Side-chain preferences of a nanobody against an Mrr-like N-terminal domain

The target is a restriction system protein Mrr-like N-terminal domain-containing protein from the Patescibacteria group, of which this sequence may be one domain.

Target: MVKRIAGELYQRASINDLILFCLLTKKPSCDFEDLVNECFRNFPKVFCFSKIKKWPDSRKLDRPLRTLRKKKLIKGSPEKGFSLTSTGKQRAEEVVKSFRQEKLKI

Starting nanobody: QVQLVESGGGLVQPGGSLRLSCAASRSFRGALIMGWYRQAPGKERESVASHLVYPSTDYADSVKGRFTISRDNAKNTVYLQMNSLKPEDTAVYYCTTFGAETFILSWGQGTQVTVSS

Predicted structure:
């Protein structure tokens, strides 16, 4: 069973930050299909279709991935896989610390 | 689900040292962050030291230079070396992992550290 992070935590983290978190969990890189799957497994309310919520909507990654590459937080391509840059790793680590902290409050 | 067992706590004089160990019941290769929290009576839990899977460590300001976190992947164990201990370090110390396999935050039962003259 896939464990989920609370919906309020999703709202505070940007979709860009959620993708960075998912890339940190995949090594050393993650092709597009694997990334869509990981994002949906971890954050289904963010990455689902609006009507059929049990299906991942890969279109939700298109603009965020362009932004993340433009900001040099990730590198790669859908075919060759995506990976975090050193700056991207630092940002993803801050997201992990934030999520851990929110879990401790519960 | 990973089970964590802390050990190495005890009573020690100011200026002394202790080494805490945290043994995991299974590999924590998938853990995103491992760390130590502490809680003194009447206070909130606070992060003391964190070790991420990438070689990144983070320490509370109050312990920088005195405490060192390390890990031994072969033994599935994380350590906290505590030097120059002060009475304000008195607390129950908890080992934690997060992100192993499915966003599970795991805790140990804690080990008491008492620093007293």
């Amino acid at each position: 069973m896939v464990k989920r992070i609370a919906g309020e935590l999703y709202q505070r983290a940007s979709i860009n930050d959620l993708i960075l978190f998912c890339l940190l969990t995949k090594k050393p890189s993650c092709d597009f299909e694997d990334l869509v799957n990981e994002c949906f497994r971890n954050f289904p309310k963010v990455f689902c279709f609006s009507k059929i919520k049990k299906w991942p909507d890969s279109r939700k990654l298109d603009r965020p991935l362009r932004t993340l590459r433009k900001k040099k937080l990730i590198k790669g391509s859908p075919e060759k896989g995506f990976s975090l840059t050193s700056t991207g790793k630092q940002r993803a680590e801050e997201v992990v610390k934030s999520f851990r902290q929110e879990k401790l409050k519960i | 689900q990973v089970q964590l067992v802390e050990s190495g706590g005890g009573l020690v004089q100011p200026g002394g040292s202790l080494r805490l160990s945290c043994a995991a019941s299974r590999s924590f290769r998938g853990a995103l962050i491992m760390g130590w929290y502490r809680q003194a009576p009447g206070k909130e839990r606070e992060s003391v030291a964190s070790h991420l899977v990438y070689p990144s460590t983070d320490y509370a300001d109050s312990v920088k230079g005195r405490f060192t976190i390390s890990r031994d992947n072969a033994k599935n164990t994380v350590y906290l070396q505590m030097n120059s201990l002060k009475p304000e370090d008195t607390a129950v110390y908890y080992c934690t992992t997060f992100g192993a396999e499915t966003f599970i935050l795991s805790w140990g039962q804690g080990t008491q550290v008492t620093v007293s003259s």

The site is largely helical, with hydrophobic target residues (Phe21, Leu24, Val96, Phe99, Leu104) alongside charged ones (Glu93, Lys97, Arg100). All structures and outcomes here are computed predictions, and no binding has been measured. Numbering is sequential along each chain rather than by an antibody scheme. Substitutions are always in the nanobody, and each mutant is compared with the baseline, the best design so far.

1. Tyr54→Arg, Thr102→Tyr, Phe103→Leu and Leu105→Glu are combined. Tyr54 lies against target Leu24 and Lys89, Phe103 against Phe21, Asn42 and Phe43, and Leu105 against Arg100, Lys103 and Leu104; Thr102 has no steady partner. With these in place, the binder is predicted to underperform the baseline badly. No reliable complex emerges, perhaps because two packing side chains become charged.

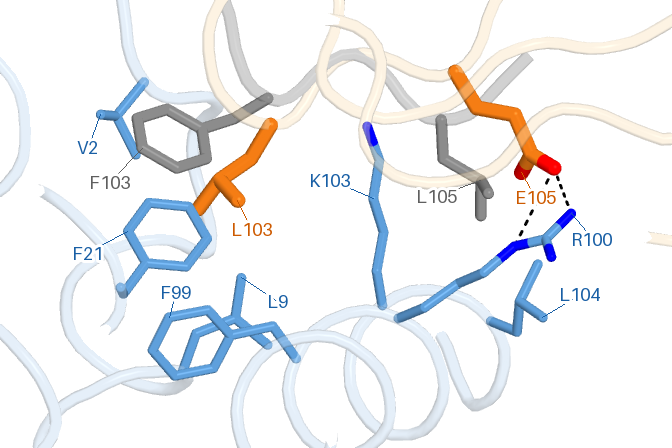
Phe103→Leu and Leu105→Glu near target Phe21, Arg100 and Leu104, with old side chains gray, new ones orange and target residues blue. Throughout, dashed lines are the polar contacts of just the one model drawn; the text goes by what most predictions agree on, which may be fewer bonds.

2. Ile33→Tyr, Phe98→Met and Phe103→Tyr alter Phe103 and two residues resting on target Val96 and Arg100. Set against the baseline, predicted binding is far inferior. The binder's placement is uncertain; although all three side chains stay largely nonpolar, their shapes may fit poorly.

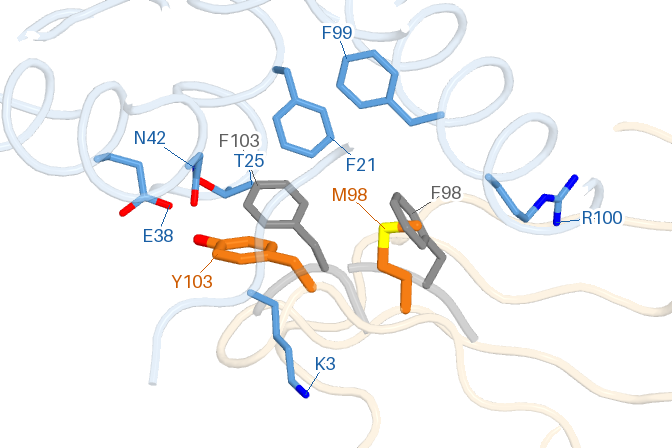
Phe103→Tyr and Phe98→Met, overlaid on the baseline pose, near target Phe21, Asn42 and Phe99.

3. Asp58→Trp replaces a salt-bridge partner of target Lys97, while Phe98→Gln, Thr102→Ser and Phe103→His change CDR3, including both rings that meet the target. Modelled in complex, this mutant seems a much weaker binder. It finds no dependable pose, plausibly because it gives up both a charge pair and hydrophobic surface.

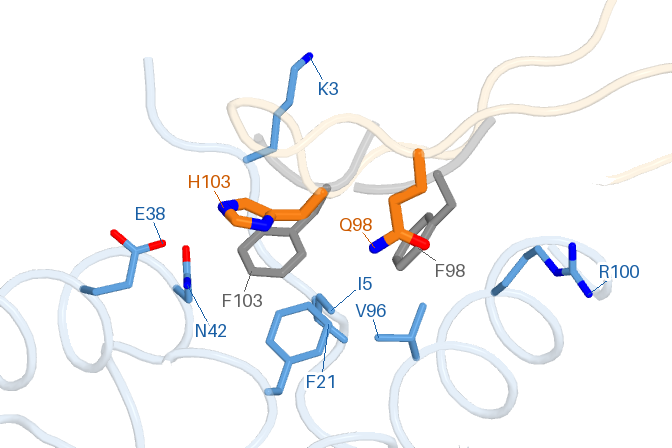
Phe103→His and Phe98→Gln, overlaid on the baseline pose, near target Phe21, Asn42 and Val96.

4. Arg29→Trp changes a residue without steady contact, Leu52→Asn one lying against target Glu93, and Phe103→Trp the ring beside target Phe21. Mutant against baseline, the prediction is far worse. The docking is unresolved; tryptophan may crowd position 103, but its effect is not isolated.

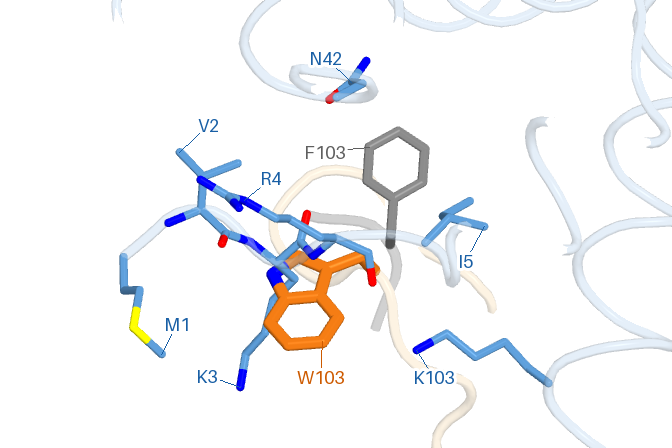
Phe103→Trp, overlaid on the baseline pose, near target Ile5, Asn42 and Lys103.

5. Tyr54→Leu, Phe98→Thr, Phe103→Leu and Leu105→Ile change four packing residues that span the site from target Leu24 to Leu104. With these in place, the binder is expected to fall far short of the baseline. No credible pose results, and removing three rings together may leave too little contact.

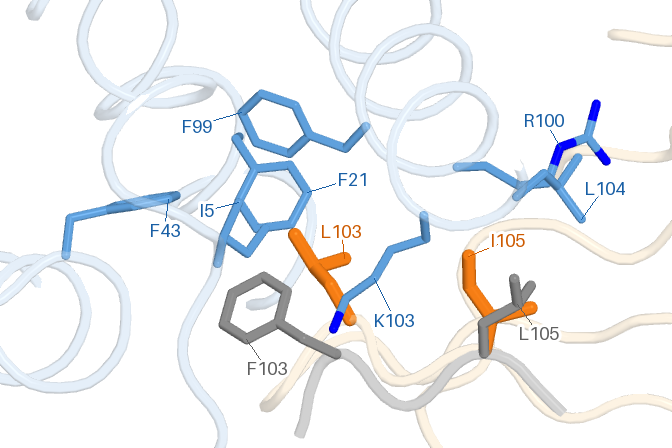
Phe103→Leu and Leu105→Ile, overlaid on the baseline pose, near target Phe21, Phe99 and Leu104.

6. Gly30→Asn and Thr102→Gly, at positions without steady partners, accompany Phe103→Leu beside target Phe21, Asn42 and Phe43. Predicted binding proves superior, and this mutant becomes the baseline. Leu103 meets target Ile5 and Phe21, binder Val53 reaches target Lys27, and Asn30 and Gly102 make no lasting contact. Leucine is thus acceptable at 103, suggesting that its companions caused the losses in mutants 1 and 5, though it cannot take sole credit here.

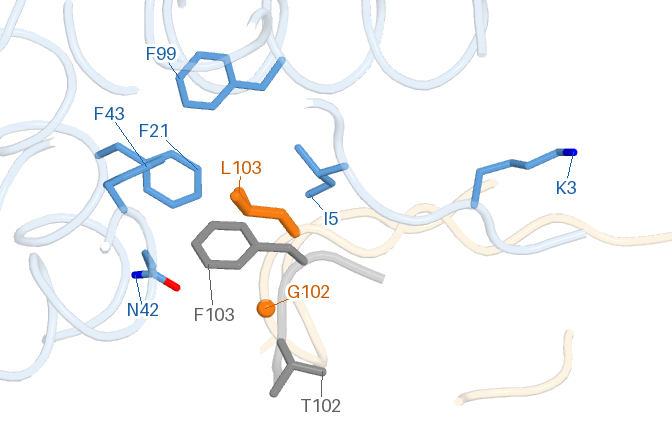
Phe103→Leu and Thr102→Gly near target Ile5, Phe21 and Asn42.

7. Leu32→Pro alters a CDR1 residue nestled against target Phe21, Thr25 and Val96. The modelled mutant seems a much weaker binder. Its position on the target is undefined. Proline shortens the side chain and restricts the backbone, which the loop may not accommodate with its present neighbours.

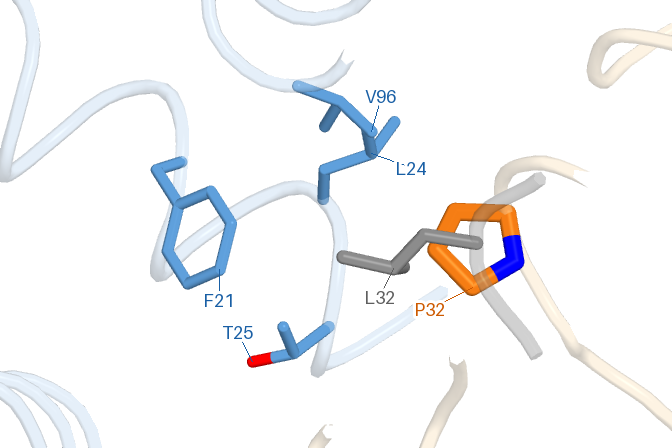
Leu32→Pro, overlaid on the baseline pose, near target Phe21, Leu24, Thr25 and Val96.

8. Pro55→Gly and Glu101→Arg replace two residues with no steady hold on the target. The prediction is better than for the baseline, and both are kept. Gly55 grazes target Glu93, binder Tyr54 now packs against Glu93 too, and Leu103 gains target Phe99, while Val53 loses Lys27. Glycine may let CDR2 settle closer. Arg101 sits near the like-charged target Arg41, so its contacts do not explain the gain.

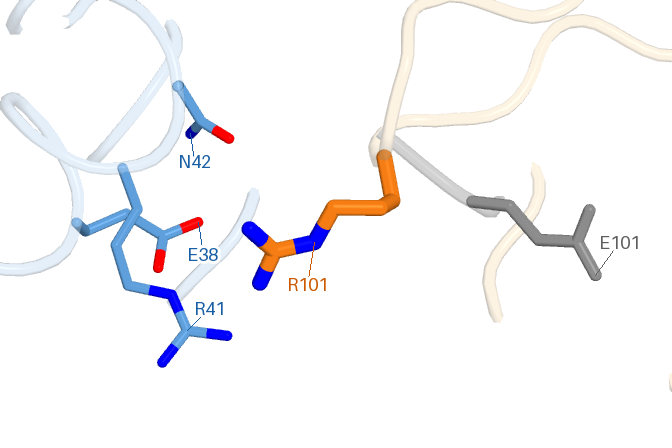
Glu101→Arg near target Glu38, Arg41 and Asn42.

9. Leu32→Val shortens a side chain now touching target Phe21, Leu24 and Val96, and Asp58→Tyr replaces the acid paired with target Lys97. With both in place, the binder is predicted to trail the baseline by a wide margin. Val32 misses Phe21, Tyr58 merely leans on Lys97, and binder Tyr37 loses its hydrogen bond to target Arg100. These losses probably outweigh gains elsewhere, including a hydrogen bond from Tyr54 to the target Leu24 backbone.

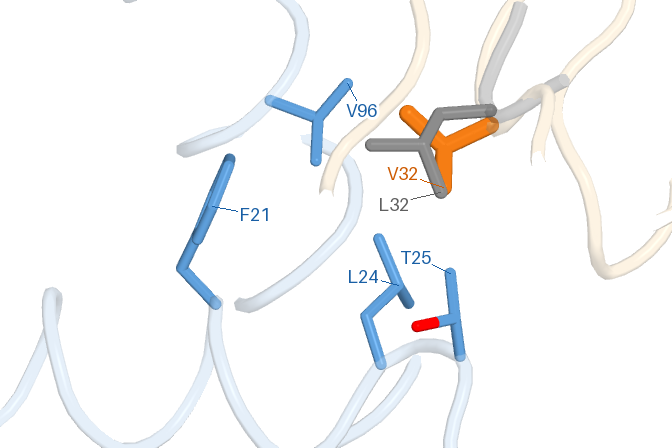
Leu32→Val near target Phe21, Leu24, Thr25 and Val96.

10. Arg29→Asp reverses a charge that has no steady target partner. Predicted binding is essentially indistinguishable from that of the baseline, which is retained. Asp29 also stays clear of the target, which probably explains the indifference.

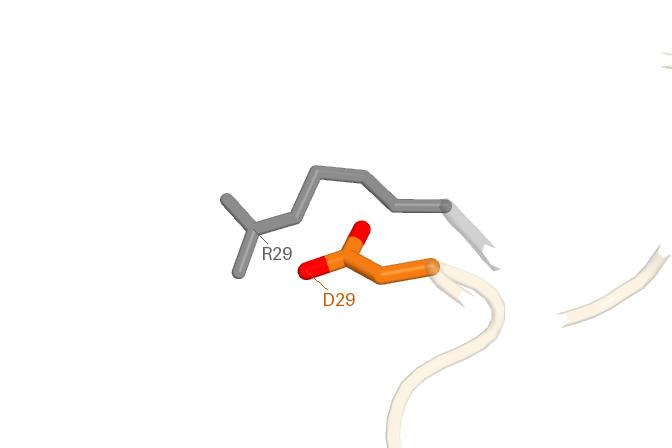
Arg29→Asp, with no target residue close enough to draw.

11. Gly55→Asn changes the residue grazing target Glu93, and Leu103→Asn the one against target Phe21 and Phe99. Modelled in complex, the mutant seems a weaker binder. Neither asparagine holds a contact. An amide is close to leucine in size but costly to bury against aromatic rings, making position 103 the likelier cause.

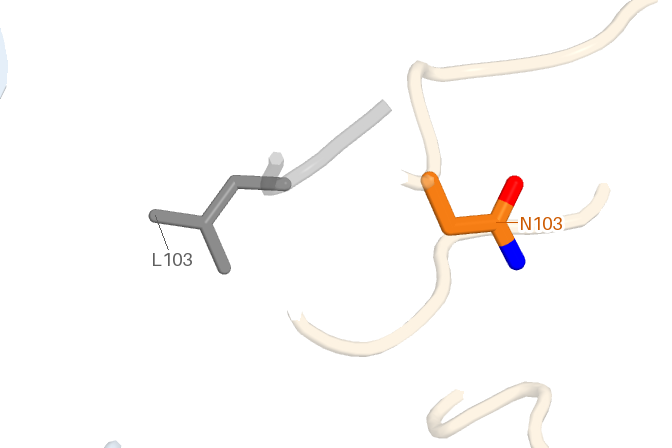
Leu103→Asn, with the earlier binder overlaid on the new pose and no target residue close enough to draw.

12. Leu32→Asp and Ile33→Asp replace two residues lying on target Val96. They come with Tyr54→Ser, whose ring touches target Leu24, Leu84, Lys89 and Glu93, and Asp58→Glu at the Lys97 salt bridge. The computed result is far worse than the baseline. No trustworthy complex forms; a charge at 32, facing hydrophobic residues, is one plausible cause.

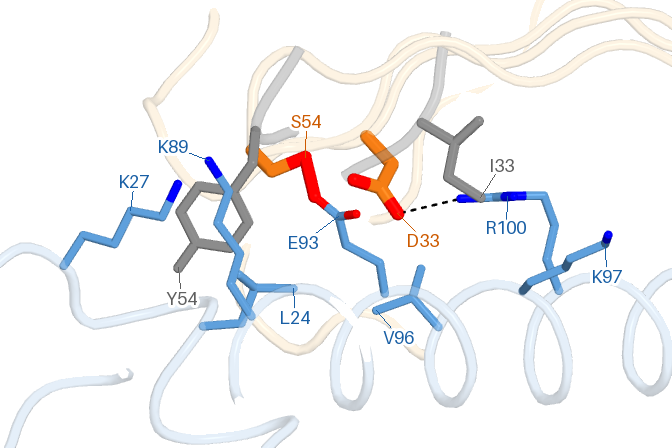
Tyr54→Ser and Ile33→Asp near target Leu24, Glu93, Val96 and Arg100.

13. Leu32→Tyr enlarges the side chain against target Phe21, Leu24 and Val96. With it in place, the binder is predicted to underperform the baseline. Tyr32 keeps all three partners and adds Thr25, so lost contact is not the explanation; the ring may simply be too bulky.

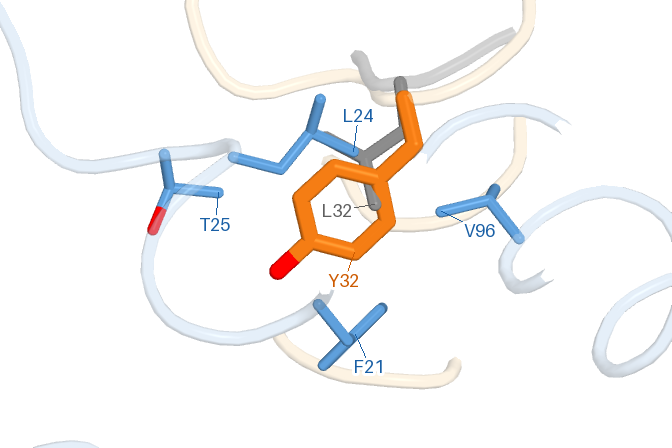
Leu32→Tyr near target Phe21, Leu24, Thr25 and Val96.

14. Ser50→Trp replaces a hydrogen-bond partner of target Arg100, while Val53→Tyr and Tyr54→Glu change two residues touching target Leu24. Predicted binding is far inferior to the baseline's. The pose is indeterminate. Two large rings may crowd the interface, and Glu54 could repel target Glu93.

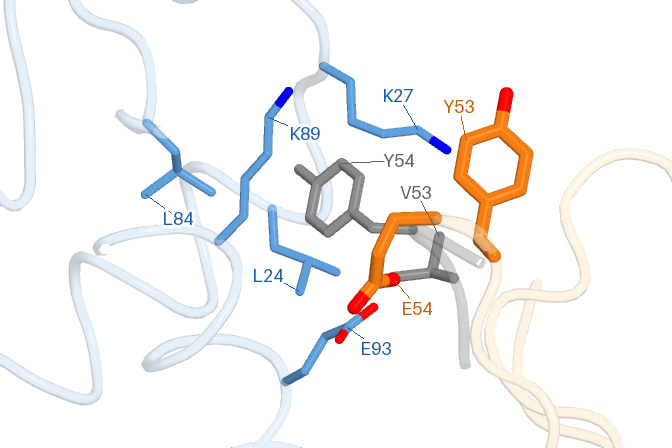
Tyr54→Glu and Val53→Tyr, overlaid on the baseline pose, near target Leu24, Lys89 and Glu93.

15. Ile33→Glu introduces an acid where isoleucine rests on target Val96, Lys97 and Arg100. The modelled mutant seems a stronger binder and is carried forward. Glu33 forms a salt bridge with Arg100, and binder Leu52 takes up contact with Val96. The charge pair apparently outweighs the loss of Ser50's hydrogen bond to Arg100 and of some packing around that arginine.

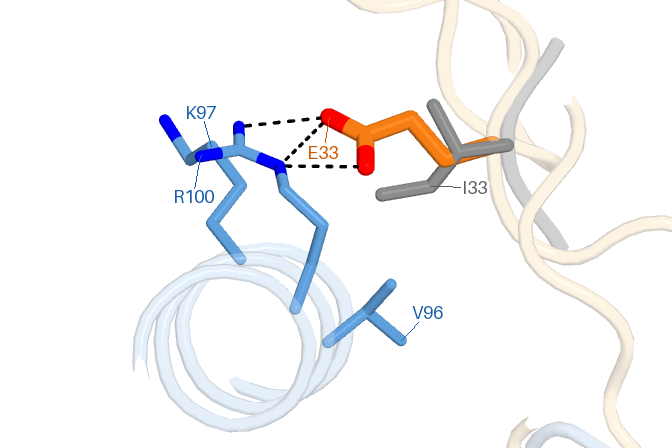
Ile33→Glu near target Val96, Lys97 and Arg100.

16. Ala31→Ile, at a position without steady contact, joins Leu32→Pro, Val53→Ile and Tyr54→Ser. These three old side chains all touch target Leu24, with Leu32 also reaching Phe21, Thr25 and Val96, and Tyr54 reaching Lys27, Leu84, Lys89 and Glu93. The prediction is better, and all four are kept. Ile31 stays free, Pro32 retains its partners except Leu24, Ile53 covers Leu24 and Thr25, and Ser54 hydrogen-bonds to Glu93. In CDR3, the Gly102 backbone bonds to target Asn42 and Leu103 reaches target Tyr10. Proline, costly in mutant 7, may depend on the altered neighbours, although no single substitution can be credited.

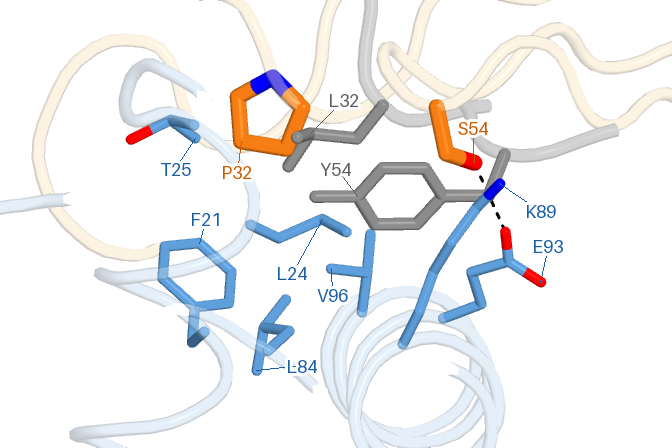
Tyr54→Ser and Leu32→Pro near target Phe21, Leu24, Glu93 and Val96.

17. Phe98→Lys, Arg101→Tyr, Gly102→Phe and Leu105→Tyr rework CDR3. Phe98 lies on target Val96, Phe99, Arg100 and Lys103, Arg101 on Arg41 and Asn42, and Leu105 on Leu104, while Gly102 bonds to Asn42. With these in place, the binder is predicted to fall well below the baseline. No convincing pose remains. Lysine puts a positive charge beside basic target residues, and phenylalanine may disturb a backbone shape that glycine permits.

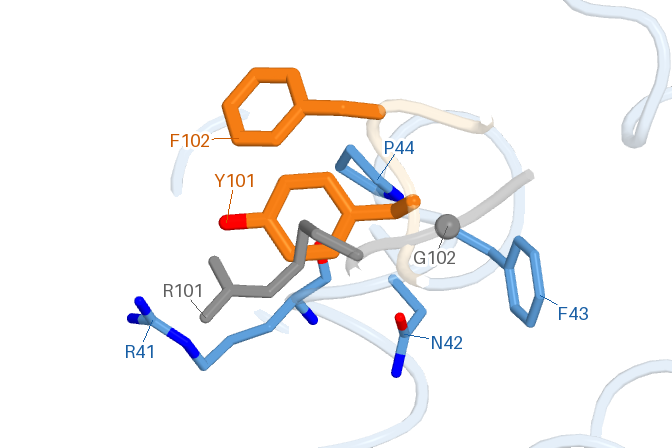
Arg101→Tyr and Gly102→Phe, overlaid on the baseline pose, near target Arg41, Asn42 and Phe43.

The best design overall is mutant 16, which also carries the substitutions of mutants 6, 8 and 15. It is predicted to bind far better than the starting nanobody, with a confidently modelled interface.

Final nanobody: QVQLVESGGGLVQPGGSLRLSCAASRSFRNIPEMGWYRQAPGKERESVASHLISGSTDYADSVKGRFTISRDNAKNTVYLQMNSLKPEDTAVYYCTTFGARGLILSWGQGTQVTVSS

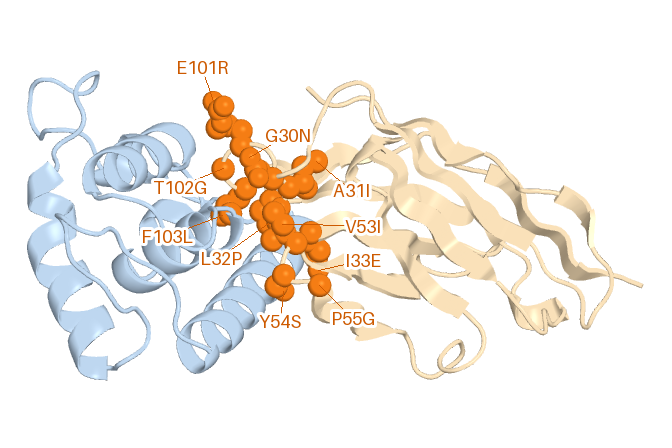
The final complex, with the target pale blue, the binder pale orange and side chains that differ from the start as orange spheres.

The predictions favor a hydrophobic centre flanked by matched polar groups. Binder position 32 suits a compact nonpolar residue against target Phe21 and Val96: leucine, or proline in the final context. Leu103 sits among target Leu9, Tyr10, Phe21, Phe43 and Phe99, and Phe98 covers target Val96 and Phe99; every mutant replacing Phe98 is predicted to be far weaker, though none changes it alone. Binder Leu52 and Ile53 extend the packing, while Tyr37, Leu105 and Trp107 surround target Leu104.

Around this centre, the models favor glutamate at 33 for target Arg100, aspartate at 58 for Lys97, serines at 54 and 56 for Glu93, and glycine at 102 with its backbone bonded to Asn42. Charge at 29 seems to matter little. The predictions argue against tyrosine at 32 and, less directly because these come with other substitutions, against charge at 32, polar side chains at 98 or 103, and replacing Asp58 with a ring.